# Fitting an antibody to the p47 UBX domain

How does an antibody grip a surface where an acidic side chain sits among greasy ones? Covering the nonpolar groups frees them from water, but covering a carboxylate is costly unless new partners replace the water it loses. The UBX domain of human NSFL1 cofactor p47 poses this problem on a mostly helical face, bordered by a strand and a loop.

Target sequence: ESEPTTNIQIRLADGGRLVQKFNHSHRISDIRLFIVDARPAMAATSFILMTTFPNKELADESQTLKEANLLNAVIVQR

Starting antibody Fv: VH: QVQLQQSGPRLVRPSQTLSLTCAISGDSGGVYLVILSWIRQSPSRGLEWLGRTYSVGRWSNEYAVSVKSRITVNPDTSRNQFTLQLNSVTPEDTALYYCARRAIYRDYTVFYYWGQGTLVTVSS VL: QSALTQPASVSGSPGQSITISCTGTSSDIGKYDMVTWYQQHPDKAPKVLLYYVSNRPSGVSSRFSGSKSGNTASLTISGLQAEDQADYHCSSYKIFSPEVFGGGTKLTVL

The two are predicted to dock like this:
Amino acid sequence: ESEPTTNIQIRLADGGRLVQKFNHSHRISDIRLFIVDARPAMAATSFILMTTFPNKELADESQTLKEANLLNAVIVQR
Amino acid sequence: QVQLQQSGPRLVRPSQTLSLTCAISGDSGGVYLVILSWIRQSPSRGLEWLGRTYSVGRWSNEYAVSVKSRITVNPDTSRNQFTLQLNSVTPEDTALYYCARRAIYRDYTVFYYWGQGTLVTVSS
Amino acid sequence: QSALTQPASVSGSPGQSITISCTGTSSDIGKYDMVTWYQQHPDKAPKVLLYYVSNRPSGVSSRFSGSKSGNTASLTISGLQAEDQADYHCSSYKIFSPEVFGGGTKLTVL
């Protein structure tokens, strides 16, 4: 209920941008869920989530945002 | 196609726990994201979202602040249903209770259906 | 306790078009395209008419359309029919946030 939170900026493949508050304990898969909920057409496509600088694919989507060192991060949909 | 059928008692005494079940049938699979919600409706407050549970890999819950201390929503995938428990009810909890399912499929089809509603009266 | 404002009632005659408004804030309707419209006949459950502002589920008539400008979403019903007489609700929704409903609009078909 009083979990620590962080803001995540998501840069979408279509050029759009979403900003959303997540819990530190949310997982990278929750970011994928948020994208698909906001853009259902993405459920039919294969896309990956990445950081920038360095460019790194977030391959283990079971990690929490805290575990993956993504607090206040910018995440890119590709 | 997909149908939501609600069940549970219609009369609950003050201080007791309100428990409702929502059974889901007719889903053919291919679901990417499922969000299962409980909403209630009363003349004085209109439609009021109570909480949801959802799954991408694991189940998570979110609850309305007004009921957060008293509410639990539980999925039961083995029976293809989900439940509402609302503890310590008062007459202000008298309302028509609805379950709802929003599903996004891998073909990006979206279905959003509500159950038939259950009128729950809280009184002695 | 609604955060979205709808007119309490609207009316129209068969064949006319009517519009029902749903006004929120720059942090909900103004920022996201996550508006759902519901139709509710007496003693029945709400039925989803539109989601994501303007998308119609299968089986919903093309007479129902939706749009958004600024902080206000609109439901337009063209070619009014007697069976359109019902309550209409809007909601603002996104995952990880509460769903918030409007107070509802009673549509009377004269």

Each step mutates the parent sequence, meaning the best design so far, and is compared with it. Residues are numbered sequentially along each chain, with no antibody numbering scheme. All structures and binding effects here are computed and would need confirming by experiment.

## The central aspartate and the aromatic patch

The first step puts lysine in place of heavy-chain Arg102, which forms a salt bridge with target Asp37. Predicted affinity hardly moves, and the parent sequence stays. Lysine makes the same bridge, and light-chain Tyr93 gains a hydrogen bond to that aspartate, so either positive side chain appears to serve.

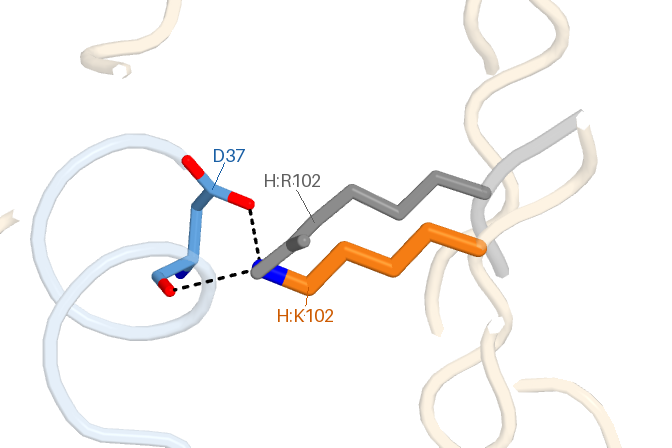
Lysine in place of heavy-chain Arg102 beside target Asp37, with the old side chain gray, the new one orange and the target blue. Only one of the repeated predictions is pictured each time, with dashes for its possible hydrogen bonds; the discussion ignores those that don't recur across predictions.

Next come two mutations together: phenylalanine in place of heavy-chain Leu33, which rests against target Leu33 and Asp37, and arginine in place of light-chain Tyr93, which also touches that aspartate. The modelled interaction gets weaker, and both are dropped. The antibody no longer has a reliable placement, so its contacts cannot tell us which mutation is responsible.

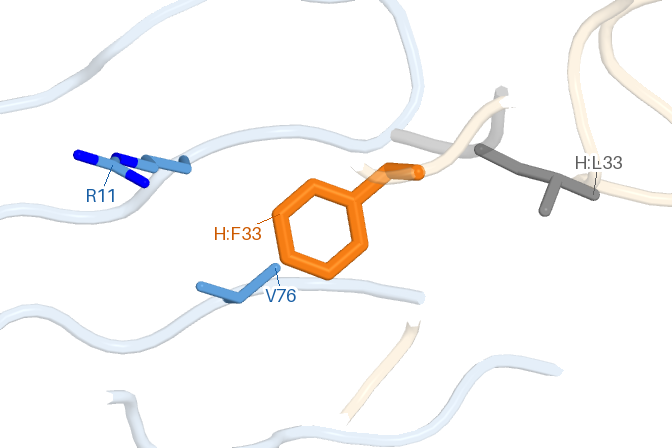
Phenylalanine in place of heavy-chain Leu33, with the old binder laid onto the new pose and target Arg11 and Val76 drawn.

Light-chain Phe96 nestles among target Phe22, His26, Asp30, Leu33 and Phe34. With threonine in its place, predicted affinity falls, so phenylalanine stays. The resulting pose is uncertain, but a small polar side chain probably cannot cover this partly aromatic patch as a ring does.

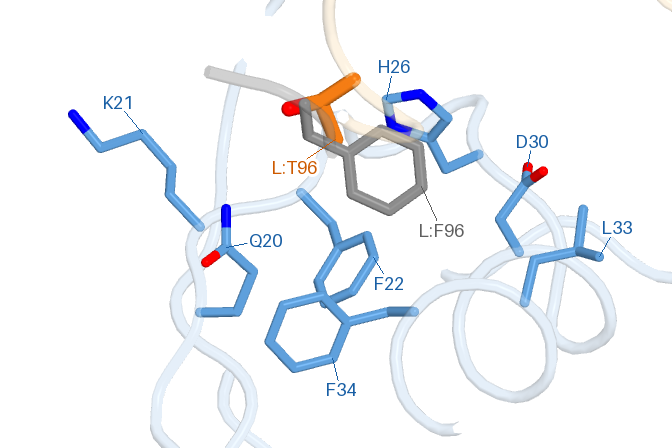
Threonine in place of light-chain Phe96, near target Phe22, His26, Asp30, Leu33 and Phe34.

## The heavy-chain loops along the helices

This step pairs leucine in place of heavy-chain Val56, which touches target Leu33, with glycine in place of heavy-chain Tyr108, which lies against target Ala41 and Ala44. The modelled interaction gets much stronger, and both mutations enter the parent sequence.

Leucine keeps valine's contact, glycine only grazes the target, and heavy-chain Ile104 now reaches target Asp37. Removing a bulky ring may let the CDR-H3 loop settle, or the longer leucine may fit better. Because they arrive together, neither can take the credit.

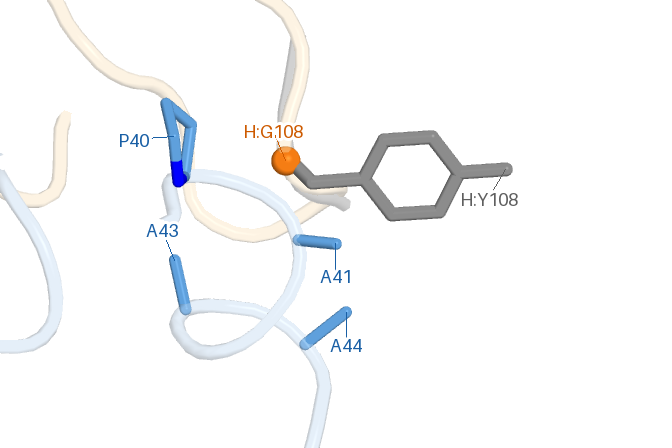
Glycine in place of heavy-chain Tyr108, beside target Pro40, Ala41, Ala43 and Ala44.

Serine then goes in place of heavy-chain Gly108, which skims target Pro40, Ala41, Ala43 and Ala44. The mutation is predicted to be tolerated, without benefit, and glycine remains. Serine hydrogen-bonds to the backbone of target Pro40 and Ala41, but heavy-chain Arg106 loses its backbone bond to target Ala44. Such gains and losses may cancel.

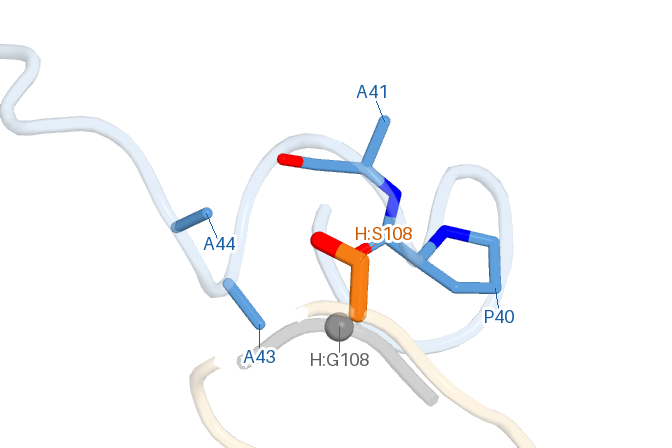
Serine in place of heavy-chain Gly108, beside target Pro40, Ala41, Ala43 and Ala44.

Heavy-chain Arg58 sits near another positive charge, target Arg27. Tyrosine in its place leaves predicted affinity about level and is not kept. The like-charge pairing disappears, but the ring scarcely meets the target, and light-chain Ile95 and Phe96 lose contact with target Leu33. Any repulsion may have been mild, or its relief offset.

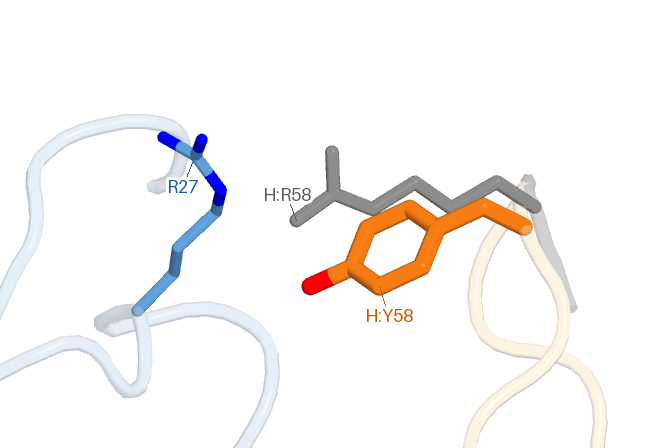
Tyrosine in place of heavy-chain Arg58, near target Arg27.

The next mutation is serine in place of heavy-chain Arg106, whose backbone hydrogen-bonds to that of target Ala44. The modelled interaction holds steady, so the parent sequence is unchanged. Serine only brushes target Ala43 and Ala44, while heavy-chain Arg58 gains a salt bridge to target Asp30. The backbone bond seems replaceable.

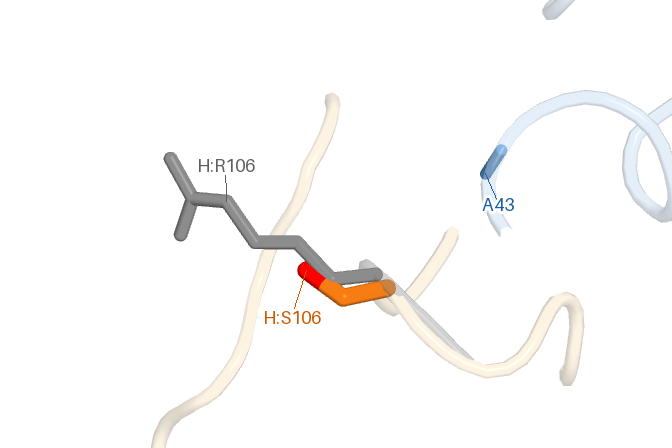
Serine in place of heavy-chain Arg106, near target Ala43.

Back at the salt bridge with target Asp37, tyrosine goes in place of heavy-chain Arg102. This is predicted to be damaging, and arginine stays. Tyrosine makes only glancing contact with target Asp37 and Pro40, and heavy-chain Ile104 and light-chain Met34 also lose touch with the aspartate. Since lysine is tolerated here, positive charge is probably what counts.

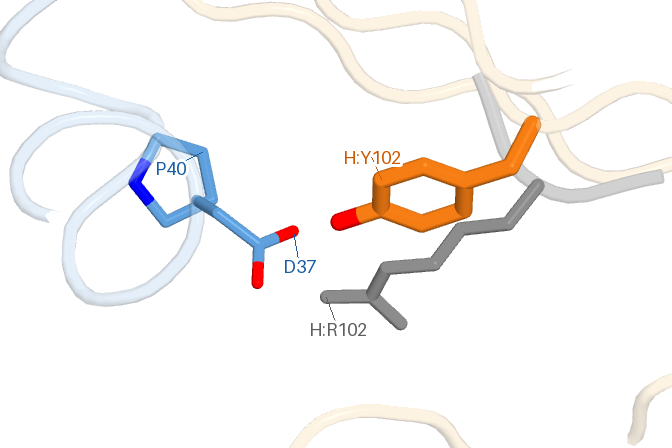
Tyrosine in place of heavy-chain Arg102, beside target Asp37 and Pro40.

Nearby, heavy-chain Ile104 presses against target Val36, Asp37 and Pro40. With methionine in its place, predicted affinity falls sharply, and the mutation is discarded. Methionine touches the same residues, but the salt bridge from heavy-chain Arg102 is lost, along with some light-chain packing. The stiffer, branched isoleucine may hold the loop in a shape that lets its neighbours engage.

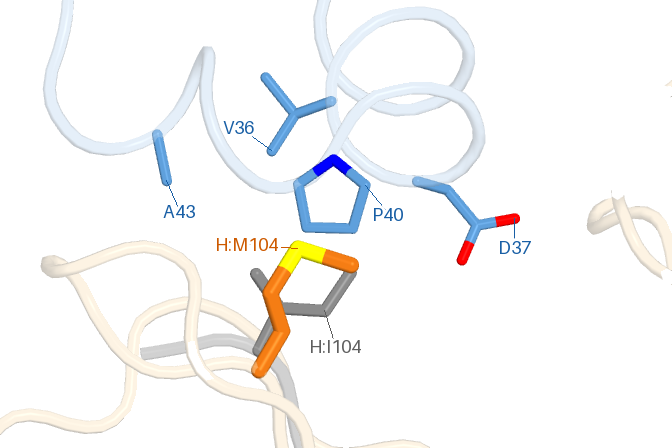
Methionine in place of heavy-chain Ile104, among target Val36, Asp37, Pro40 and Ala43.

## The strand edge and the helical flank

Light-chain Lys31 has no lasting contact with the target, and this step puts glutamine in its place. Predicted affinity rises slightly, and glutamine joins the parent sequence. It just brushes target Leu18 and Val19, while heavy-chain Leu33 gains contact with target Asp37. These modest shifts do not clearly explain the gain.

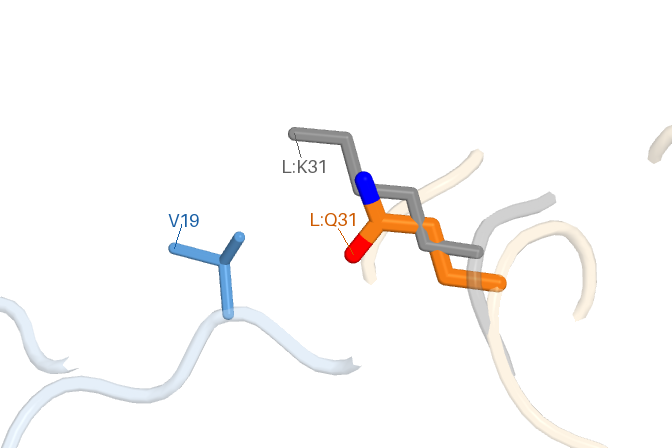
Glutamine in place of light-chain Lys31, near target Val19.

Aspartate now goes in place of heavy-chain Tyr32, which leans on target Val36 and Ala43. The modelled interaction gets weaker, so tyrosine is retained. Aspartate reaches the alanine but not the valine. A short, charged side chain is likely a poor match for this nonpolar spot.

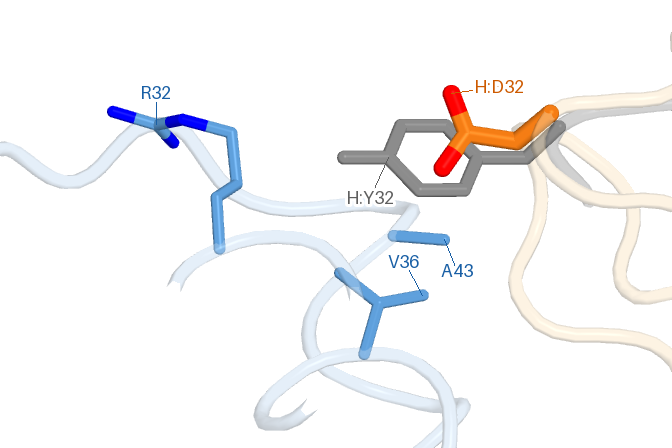
Aspartate in place of heavy-chain Tyr32, near target Arg32, Val36 and Ala43.

Glutamate in place of light-chain Lys94 reverses the charge of a residue lying against target Gln20 and Phe34. The mutation is predicted to be advantageous and is carried forward. Glutamate keeps both contacts and adds a hydrogen bond to the glutamine. Elsewhere, heavy-chain Leu56 reaches target Arg32, while light-chain Tyr32 loses its bond to the backbone of target Val19.

A carboxylate is a good acceptor for a glutamine amide, which may help. Lysine bonds to the same glutamine in the starting design, though, so the bond alone is an incomplete explanation.

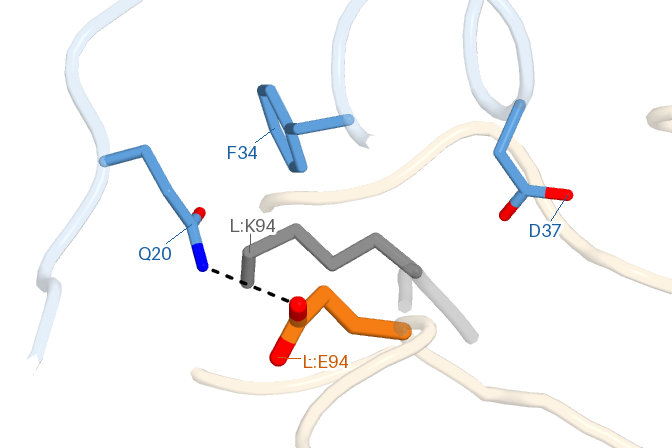
Glutamate in place of light-chain Lys94, near target Gln20, Phe34 and Asp37.

In this parent sequence, light-chain Tyr93 hydrogen-bonds to target Asp37. Putting lysine in its place makes predicted affinity fall, and tyrosine stays. Despite its complementary charge, lysine finds no stable contact with the target. The rigid ring probably holds a donor in position in a way that a flexible chain does not.

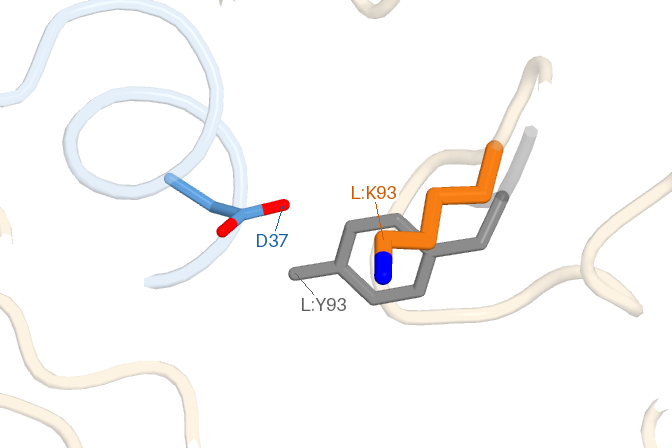
Lysine in place of light-chain Tyr93, near target Asp37.

The next step combines isoleucine in place of heavy-chain Tyr32, which covers target Val36 and Ala43, with histidine in place of light-chain Glu94, the partner of target Gln20 and Phe34. Together they are predicted to be damaging, and neither is kept. Histidine preserves glutamate's contacts, hydrogen bond included, but isoleucine misses the valine, and light-chain Tyr93 loses its bond to target Asp37. Either mutation could be at fault.

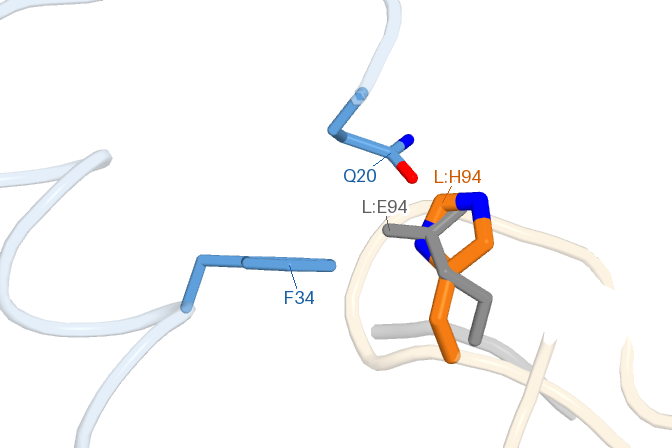
Histidine in place of light-chain Glu94, beside target Gln20 and Phe34.

## Nonpolar contacts across the helical face

Valine returns in place of heavy-chain Leu56, which touches target Arg32 and Leu33, alongside tyrosine in place of light-chain Met34, which only grazes target Asp37. The modelled interaction gets weaker, leaving the parent sequence as it is.

Valine loses the arginine contact. The new tyrosine meets target Phe34 and Ala38, but light-chain Tyr52 shifts its hydrogen bond from the backbone of target Asp37 to that of Ala38 and leaves Pro40. The cost could come from shorter reach, added bulk or both.

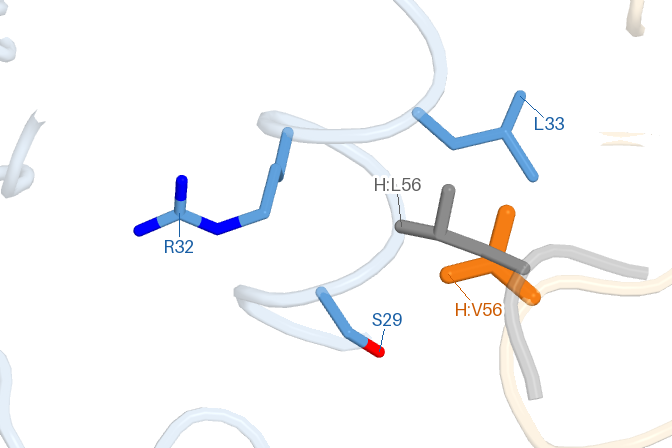
Valine in place of heavy-chain Leu56, near target Ser29, Arg32 and Leu33.

Leucine in place of heavy-chain Tyr32 again changes the residue facing target Val36 and Ala43. Predicted affinity is essentially unchanged, and tyrosine remains. Leucine keeps both contacts, unlike aspartate or isoleucine, which suggests that nonpolar reach to the valine matters more than an aromatic ring.

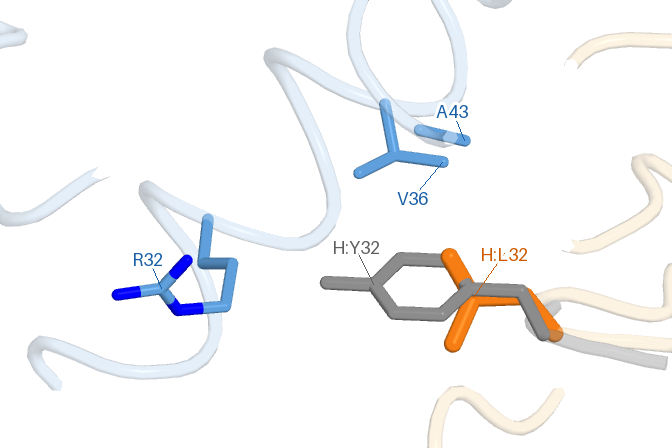
Leucine in place of heavy-chain Tyr32, near target Arg32, Val36 and Ala43.

Tryptophan in place of light-chain Phe96 enlarges the ring that sits among target Phe22, His26, Asp30 and Phe34. Predicted affinity falls, so phenylalanine is kept. Tryptophan holds those contacts and adds target Gln20, but light-chain Glu94 stops packing against that glutamine and heavy-chain Leu56 leaves target Arg32. The larger ring may nudge the interface out of position.

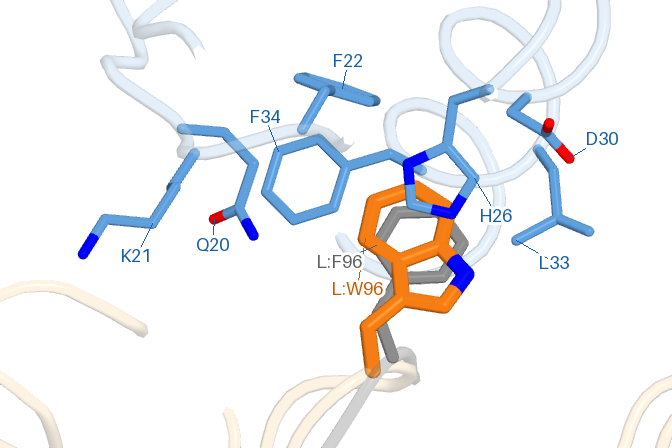
Tryptophan in place of light-chain Phe96, near target Gln20, Phe22, His26, Asp30 and Phe34.

## The whole interface

The best design of the series carries heavy-chain Leu56 and Gly108 with light-chain Gln31 and Glu94. Its predicted affinity is far higher than that of the starting Fv.

Final sequence: VH: QVQLQQSGPRLVRPSQTLSLTCAISGDSGGVYLVILSWIRQSPSRGLEWLGRTYSLGRWSNEYAVSVKSRITVNPDTSRNQFTLQLNSVTPEDTALYYCARRAIYRDGTVFYYWGQGTLVTVSS VL: QSALTQPASVSGSPGQSITISCTGTSSDIGQYDMVTWYQQHPDKAPKVLLYYVSNRPSGVSSRFSGSKSGNTASLTISGLQAEDQADYHCSSYEIFSPEVFGGGTKLTVL

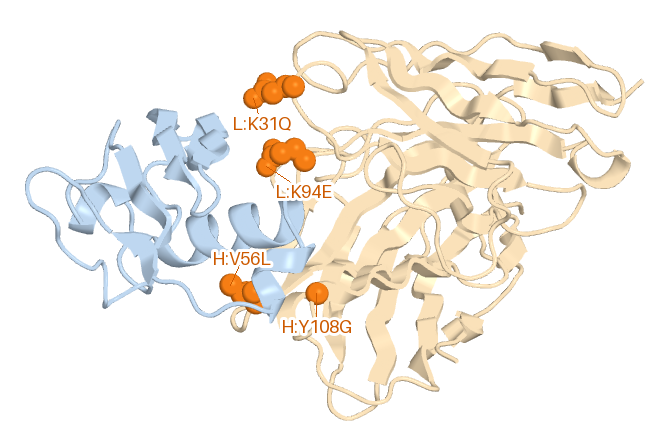
The final complex, with the target pale blue, the binder pale orange and the side chains that differ from the start as orange spheres.

The predictions favor a binder that gives target Asp37 well-placed polar partners: arginine or lysine at heavy-chain position 102 and tyrosine at light-chain position 93. Around them, they favor nonpolar side chains of particular shapes. These are isoleucine at heavy-chain position 104 against target Val36 and Pro40, phenylalanine at light-chain position 96 in the aromatic patch, and tyrosine or leucine at heavy-chain position 32 to span target Val36 and Ala43.

Leucine at heavy-chain position 56 is favored in combination with a small residue, glycine or serine, at heavy-chain position 108. Near the target's strand, glutamate at light-chain position 94 and, slightly, glutamine at light-chain position 31 are preferred to lysine.

The mutations to avoid, by these predictions, are those that remove the central salt bridge, put aspartate against the nonpolar flank, shrink or enlarge the ring in the aromatic patch, or trade a rigid side chain near target Asp37 for a flexible one.